# Side-chain replacements in a minibinder against a thermonuclease family protein

An arginine on one strand of the target, a thermonuclease family protein from Sphingomonadales, meets three acidic side chains and a phenylalanine from the starting minibinder. Around it, the binder's first helix runs along tyrosine and histidine rings, while its third helix reaches a lysine-bearing loop. All structures and binding effects described here are computed predictions, with no experimental measurements behind them.

Target sequence: MFLWDGSPSAATPDDPDAFSCSAPYIHDGDNIRCKEIGRGRLYGIDAPEMPGACRPGRRCTPGDPIASRDHLRSLVASGNVRCRRIETDRYERAILQCWANGIDLACAQVKAGHAVERYGNLRCS

Starting binder, 77 residues: NEIFEMFDILDQAEDAAKAGNYQQLQQYLQQLREKLGPLEFQGGRNFDYSEPSPEADRQARRDLREADRAIMRRQRQ

Here is the predicted structure of the unmutated complex.
């Protein structure tokens, strides 16, 4: 079985399945809320957890969670946010690929050092 | 923005539940009850979150989903 296929990072914001993410809200560095679908998780990355979210004994992504959140907020504030649903996790949360003005948000977070790749296969360029 | 304040409380509640901090979850659910009002949201009022358990985890998921729907309804008005 070949596993390269169907990487969500190959899609573009013009994908016919993409939707406009209205009234975007950012609480942390790897999630986004859209009026259209509620809370979704950005595909393929892990950001540092906000204070009080890391269960004792769990290995959580190192880094500054506030800086990570604020960077994602700045990307989204540039406007024109579009998202595509990739799947739904076991907690009924959408897994999304999102862009702001054509910039892939997950890729931008990793490039800025505010998140790490979860699977090591994010195609960012 | 009152909607974003409620989402902030909800997302902190989800973080607390993920971390197993049900005392903090109960406090956030109370704040959401106060902001949404009793006709829109009653989650967490009749459940004892003092002890972690599989039942508390299932109830937390129900309460958080109910809160999410209530805030989204307010947002769409």
């Amino acid at each position: 079985m070949f596993l390269w296929d169907g990487s969500p990072s190959a899609a573009t914001p013009d994908d016919p399945d993409a939707f406009s993410c209205s009234a975007p809200y950012i609480h942390d560095g790897d999630n986004i809320r859209c009026k259209e679908i509620g809370r979704g998780r950005l595909y393929g990355i892990d950001a540092p957890e906000m204070p009080g979210a890391c269960r004792p004994g769990r290995r959580c992504t190192p880094g500054d969670p506030i800086a990570s959140r604020d960077h994602l907020r700045s990307l989204v504030a540039s406007g024109n946010v579009r998202c595509r649903r990739i799947e739904t996790d076991r907690y009924e949360r959408a897994i999304l690929q999102c862009w702001a003005n054509g910039i892939d948000l997950a890729c931008a977070q990793v490039k800025a050092g505010h998140a790490v790749e979860r699977y090591g296969n994010l195609r960012c360029s | 923005n009152e909607i974003f304040e409620m989402f902030d409380i909800l997302d902190q509640a989800e973080d607390a539940a993920k971390a197993g901090n049900y005392q903090q979850l109960q406090q956030y659910l109370q704040q959401l009850r106060e902001k949404l009002g009793p006709l829109e949201f009653q989650g967490g009022r009749n459940f004892d979150y003092s002890e972690p358990s599989p039942e508390a985890d299932r109830q937390a998921r129900r309460d958080l989903r109910e809160a999410d729907r209530a805030i989204m309804r307010r947002q769409r008005q």

The central arginine is target Arg33. Each trial makes one or more replacements in the parent, meaning the best binder so far, and is compared with that parent.

## The acidic face of helix 1

Trial 1 puts tryptophan in place of Phe7, threonine in place of Asp11 and proline in place of Lys18. In the parent, Phe7 lies against target Tyr25 and Arg33, Asp11 touches target His27 and pairs with Arg33 and Arg39, and Lys18 has a salt bridge to target Glu49 and a backbone hydrogen bond with Arg55. Predicted binding is far weaker. No reliable complex emerges, plausibly because charge pairs are removed and proline disturbs the helix.

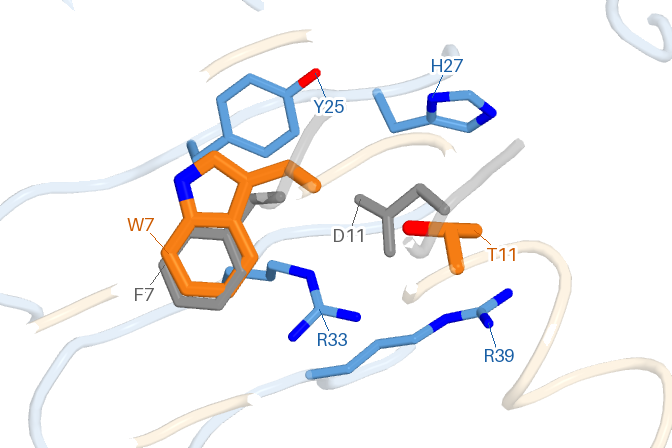
Threonine in place of Asp11 and tryptophan in place of Phe7, with old side chains gray, new ones orange, and target Tyr25, His27, Arg33 and Arg39 blue. These views use one predicted model apiece and draw its polar contacts as dashes; the text counts only contacts that most of the models share.

Trial 2 combines serine in place of the arginine-paired Asp11, tyrosine in place of Gln12 and glutamate in place of loop residue Gly20. The latter two only graze target His27 and Arg55, respectively. The variant ranks far worse and cannot be placed with confidence. Both trials remove the Asp11 carboxylate, suggesting that it matters, although neither isolates it.

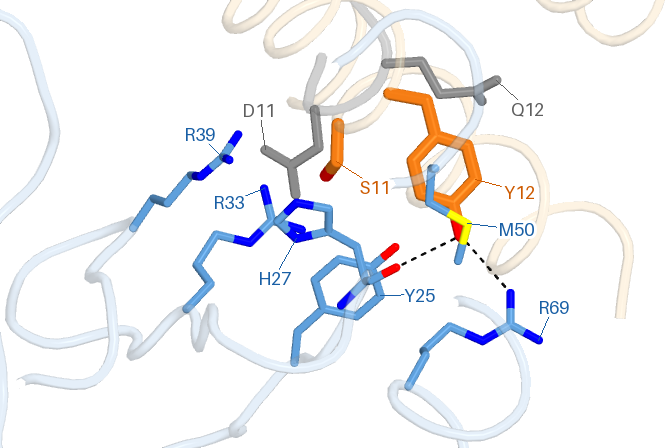
Serine in place of Asp11 and tyrosine in place of Gln12, with target residues including Tyr25, His27, Arg33 and Arg39.

## The end of helix 3 and the length of helix 1

Trial 3 tests glutamine in place of Arg76, which rests against target Lys35 and hydrogen-bonds to its backbone. This is expected to reduce affinity greatly. The binding arrangement becomes uncertain, so contacts offer no explanation.

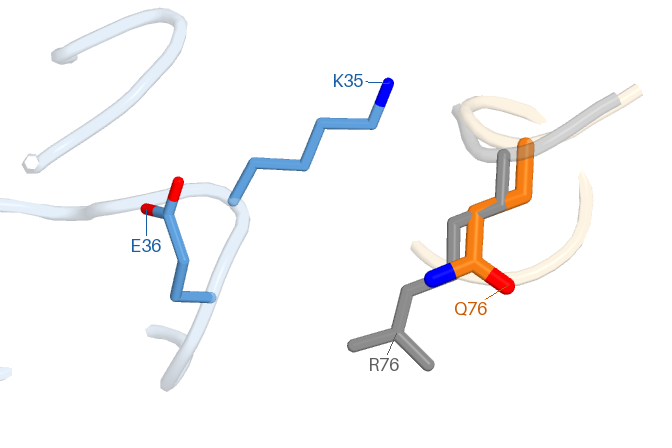
Glutamine in place of Arg76, overlaid on the parent's pose beside target Lys35 and Glu36.

Trial 4 introduces valine in place of Phe7, serine in place of Asp8 and isoleucine in place of Lys18. Asp8 hydrogen-bonds to target Tyr25 and His27, Phe7 covers target Tyr25 and Arg33, and Lys18 pairs with target Glu49. The result is far inferior by the score, with no dependable pose. Smaller side chains near the rings and the missing positive charge may each contribute.

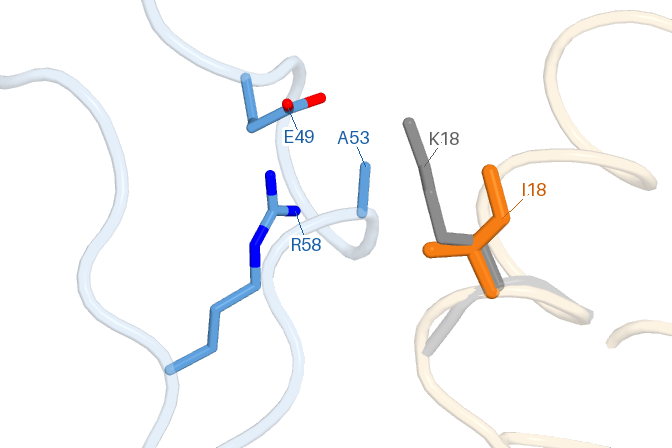
Isoleucine in place of Lys18, overlaid on the parent's pose with target Glu49, Ala53 and Arg58.

In trial 5, tyrosine stands in place of Arg76, the partner of target Lys35. Predicted binding is much weaker. Again the complex is unresolved; a rigid ring may be unable to reach the backbone as the flexible arginine does.

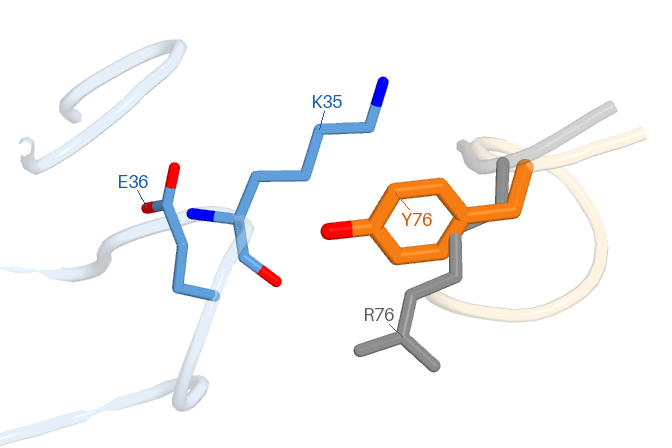
Tyrosine in place of Arg76, overlaid on the parent's pose near target Lys35 and Glu36.

## Around target Tyr91

Trial 6 places leucine in place of Arg61, a helix 3 residue that leans on target Tyr91. The design ranks worse. Leucine keeps that contact, while binder Lys18 now sits near the like-charged target Arg39. Touching the ring is apparently insufficient, and repulsion may add a cost.

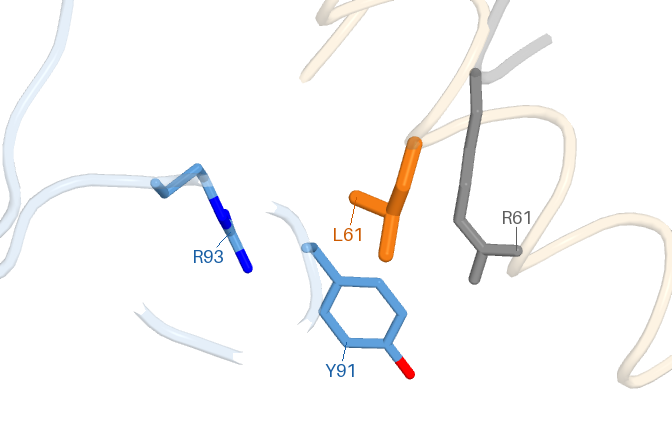
Leucine in place of Arg61, with target Tyr91 and Arg93.

Trial 7 pairs arginine in place of Gln12, which brushes target His27, with methionine in place of Lys18, the partner of target Glu49 and Arg55. Together they are predicted to diminish binding. Arg12 settles against His27, and Met18 turns to target Tyr91 and Arg93. Target Arg39 gains bonds with binder Asp11 and Asp15, but binder Phe7, Glu14 and Met72 lose target Tyr25, Arg33 and Gly38, respectively. The losses probably outweigh the gains.

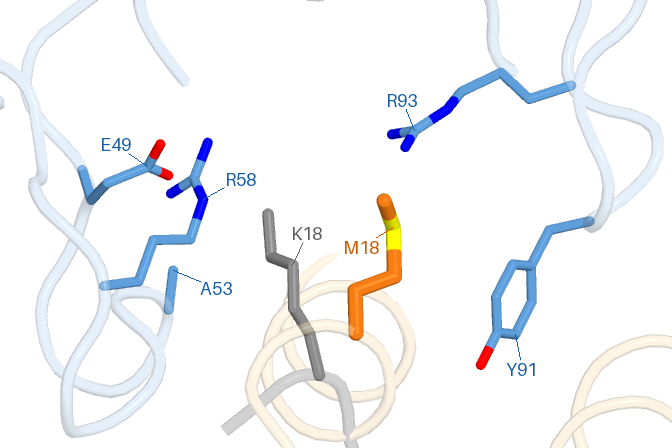
Methionine in place of Lys18, with target Glu49, Ala53, Arg58, Tyr91 and Arg93.

Trial 8 uses glycine in place of Arg61, removing the side chain beside target Tyr91. This variant is inferior by the score. Glycine makes no lasting contact, and binder Glu14 loses target Arg33, although binder Arg69 gains a salt bridge to target Glu92. Lost packing and a more flexible helix are both plausible causes.

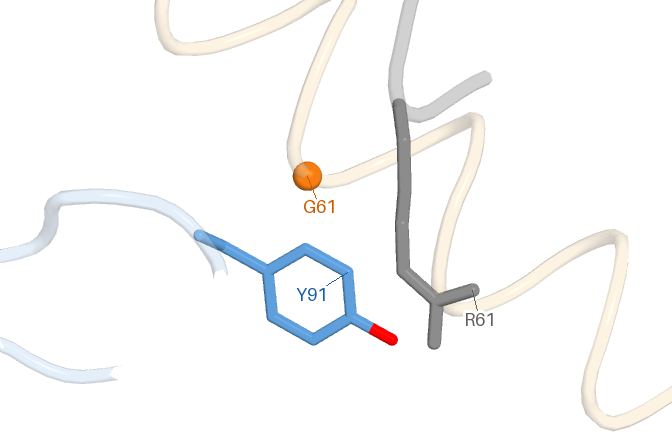
Glycine in place of Arg61, with target Tyr91.

## The target's aromatic loop and lysine loop

Trial 9 has aspartate in place of Gln12, methionine in place of Gln75 and glutamine in place of Arg76. Gln12 lies at the edge of target His27, and the other two touch target Lys35. Affinity is expected to fall sharply. No trustworthy pose results, as happens with Gln76 alone, so the effects of the other replacements remain unknown.

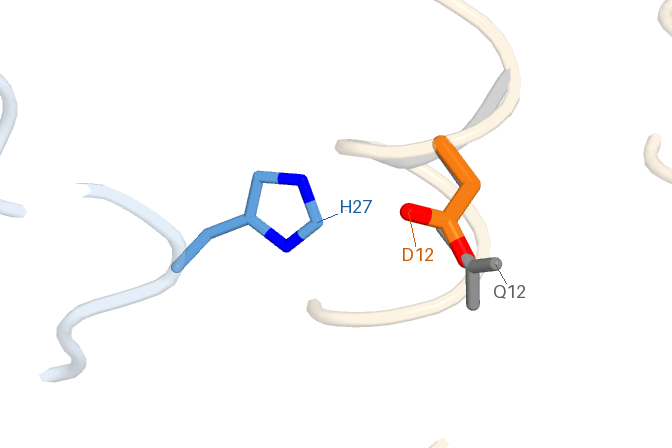
Aspartate in place of Gln12, overlaid on the parent's pose beside target His27.

Trial 10 puts leucine in place of Asp15 and alanine in place of Arg61, the neighbor of target Tyr91. Asp15 hydrogen-bonds to target His27 and touches Ala53, but lies near the target's negatively charged Asp28. The pair ranks far worse, leaving the binder's position uncertain. Any relief of repulsion seems too small to offset removing a hydrogen bond and a packing side chain.

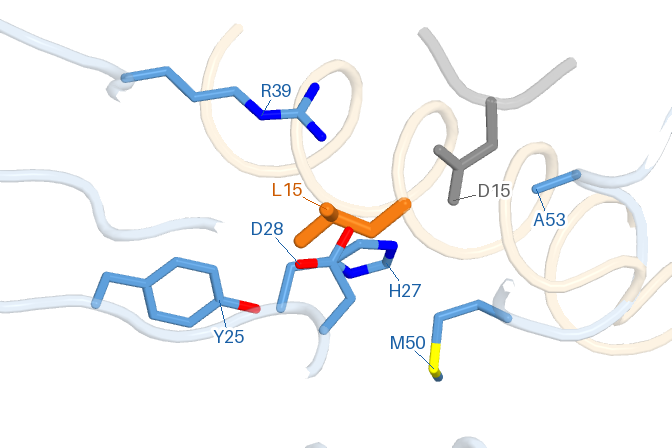
Leucine in place of Asp15, overlaid on the parent's pose with target residues including His27, Asp28 and Ala53.

Trial 11 tests tyrosine in place of Phe4 and glutamine in place of Met72, which rest on target Tyr25 and Gly38, respectively. Predicted binding is far weaker, and the model finds no convincing arrangement. Both replacements add polarity at nonpolar contacts, and either could be responsible.

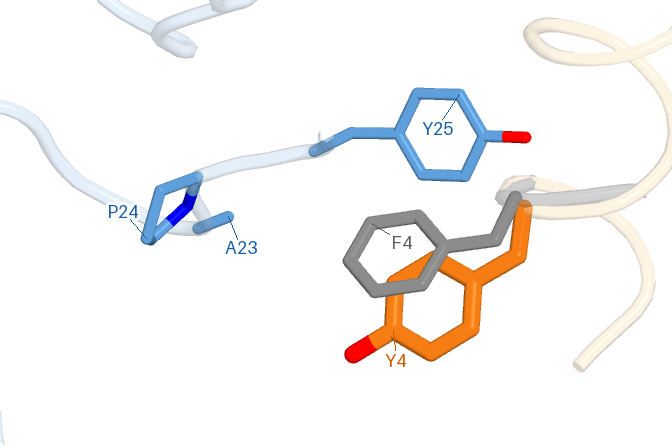
Tyrosine in place of Phe4, overlaid on the parent's pose with target Ala23, Pro24 and Tyr25.

Trial 12 combines serine in place of Asp8, glycine in place of Leu39 and glutamine in place of Arg76. Asp8 bonds to target Tyr25 and His27, Arg76 bonds to target Lys35, and binder Leu39 occupies a loop without stable target contact. The design ranks better and becomes the parent. Ser8 only skims Tyr25, Gln76 preserves the Lys35 contacts, and binder Glu14 loses target Arg33, none of which explains the gain. Since Gln76 alone ranks far worse, its effect evidently depends on Ser8, Gly39 or both.

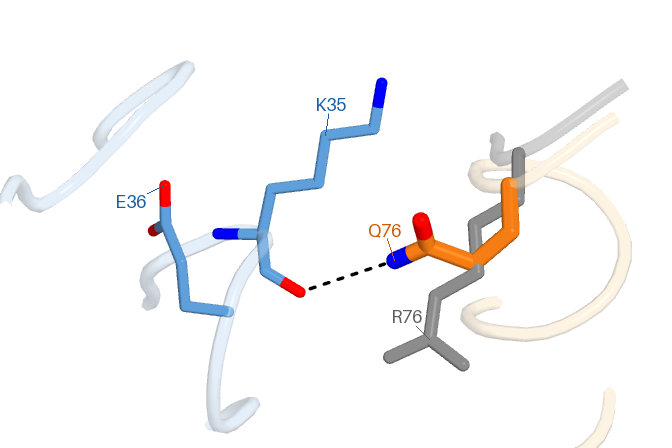
Glutamine in place of Arg76, with target Lys35 and Glu36.

## The two ends of helix 1

Trial 13 introduces leucine in place of Ala17, which scarcely reaches target Arg55. The replacement is predicted to boost binding and is carried forward. Leucine's contact is equally marginal, and binder Glu14 loses its salt bridge to target Arg39, so the interface gives no clear reason.

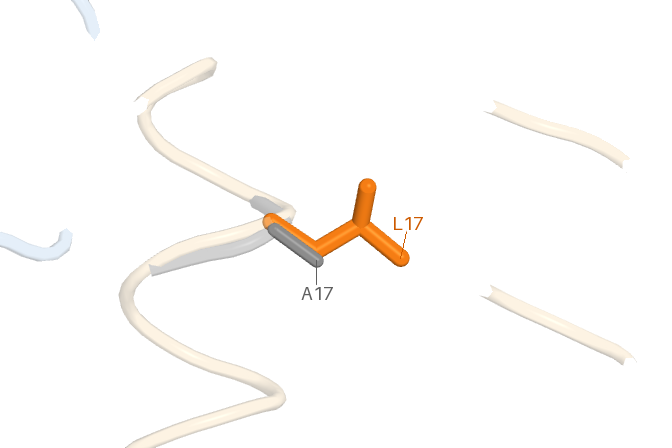
Leucine in place of Ala17, with no target residue near enough to draw.

Trial 14 puts leucine in place of Phe4, whose ring lies against target Tyr25. By the score, the variant is far inferior. Leucine still touches Tyr25, but the backbone hydrogen bond that Ser8 makes with that residue in the current parent disappears. New contacts from binder Asp11, Glu14 and Lys18 do not compensate, suggesting that the flat phenyl ring helps seat the helix.

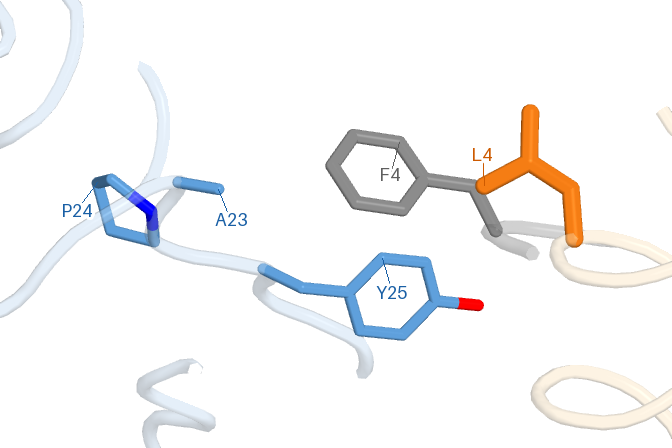
Leucine in place of Phe4, with target Ala23, Pro24 and Tyr25.

Trial 15 has valine in place of Phe4, isoleucine in place of Leu17 and asparagine in place of Arg61, residues that meet target Tyr25, Arg55 (lightly) and Tyr91, respectively. Predicted binding is much weaker. Ile17 gains a backbone hydrogen bond with Arg55 and Asn61 retains Tyr91, but Val4 loses steady contact, and binder Phe7 and Ser8 also release Tyr25. Loosening around that tyrosine is a likely cause, though not an isolated one.

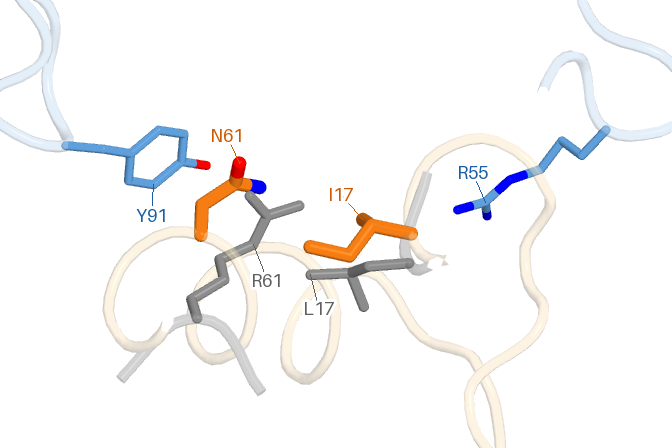
Asparagine in place of Arg61 and isoleucine in place of Leu17, with target Arg55 and Tyr91.

Trial 16 tests glutamine in place of Ser8, which shares a backbone hydrogen bond with target Tyr25. This is expected to reduce affinity substantially. Gln8 hardly meets the tyrosine and binder Phe7 loses it, despite new bonds from binder Asp11, Glu14 and Leu17. Longer than either serine or aspartate, glutamine may shift the helix off the ring.

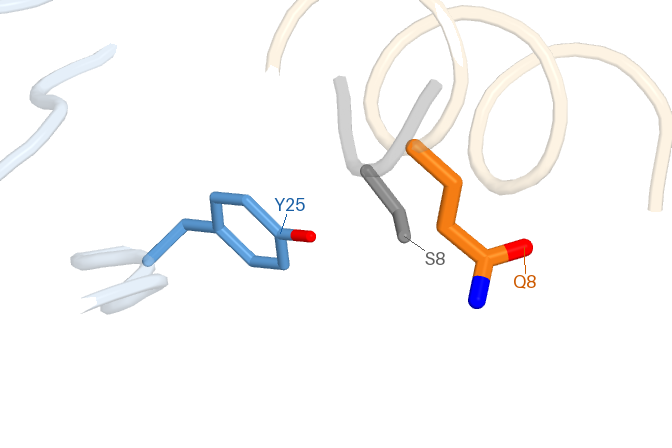
Glutamine in place of Ser8, with target Tyr25.

## The surface between target Ala23 and Lys35

Trial 17 pairs proline in place of Glu34, a helix 2 residue with no persistent target contact, with tryptophan in place of Gln75, which touches target Lys35. Predicted binding is stronger, and both replacements enter the parent. Trp75 spreads across target Ala23, Arg33, Cys34 and Lys35 and makes a backbone hydrogen bond with Lys35. Binder Phe4, Glu14 and Lys18 gain target Ala23, Arg39 and Ala53, respectively, while binder Arg61 leaves target Tyr91. The broad indole plausibly helps, although proline's share is not separated.

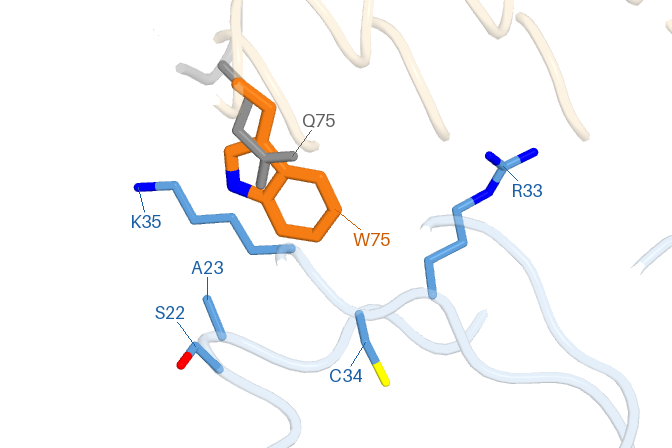
Tryptophan in place of Gln75, with target Ser22, Ala23, Arg33, Cys34 and Lys35.

Trial 18 puts alanine in place of Leu17, now joined to target Arg55 by a backbone hydrogen bond, and phenylalanine in place of Trp75, which covers the surface just described. The variant ranks worse. Ala17 only grazes Arg55, and Phe75 keeps target Ala23 and Lys35 but loses Arg33, Cys34 and the hydrogen bond. Both the smaller ring and the reversal of trial 13 probably contribute.

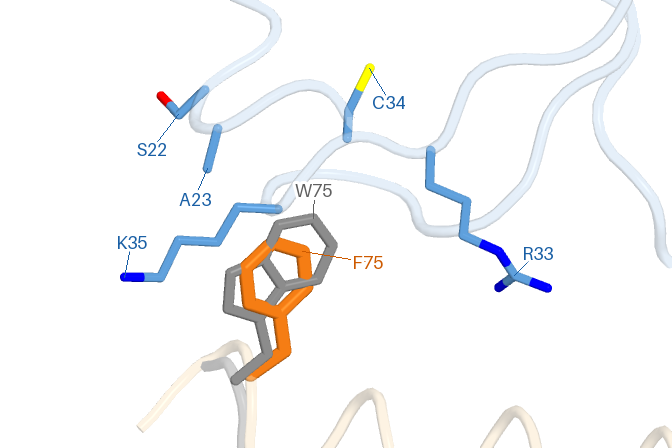
Phenylalanine in place of Trp75, with target Ser22, Ala23, Arg33, Cys34 and Lys35.

## The whole interface

The best design comes from trial 17 and carries Ser8, Leu17, Pro34, Gly39, Trp75 and Gln76. It ranks far better than the starting binder, and its interface is predicted with confidence.

Final sequence: NEIFEMFSILDQAEDALKAGNYQQLQQYLQQLRPKLGPGEFQGGRNFDYSEPSPEADRQARRDLREADRAIMRRWQQ

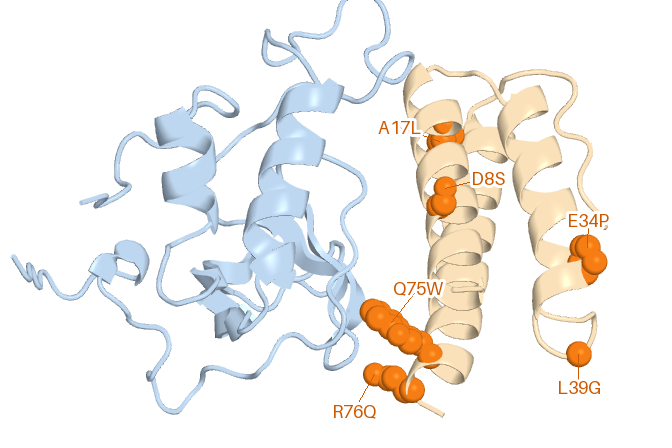
The final complex, with the target pale blue, the binder pale orange and side chains that differ from the start as orange spheres.

The predictions favor a binder with aromatic packing beside an acidic center. On helix 1, Phe4 and Phe7 cover target Tyr25, with a small residue at position 8. Binder Asp11 and Asp68 pair with target Arg33, and binder Glu14 with target Arg39, although that bridge comes and goes. Binder Asp15 hydrogen-bonds to target His27, binder Lys18 supplies a positive charge for target Glu49, and leucine is preferred to alanine at position 17. On helix 3, Met72 covers target Gly38, Trp75 provides a broad ring beside target Lys35, and Gln76 bonds to that lysine's backbone.

The predictions disfavor leucine at binder position 4, glutamine at 8 and, in the starting design, leucine or glycine at 61 and tyrosine at 76. Combinations that remove the charge of Asp11, Asp15 or Lys18 also rank worse. Gln76 is favored only in designs that also carry Ser8 and Gly39, so those replacements are best kept together.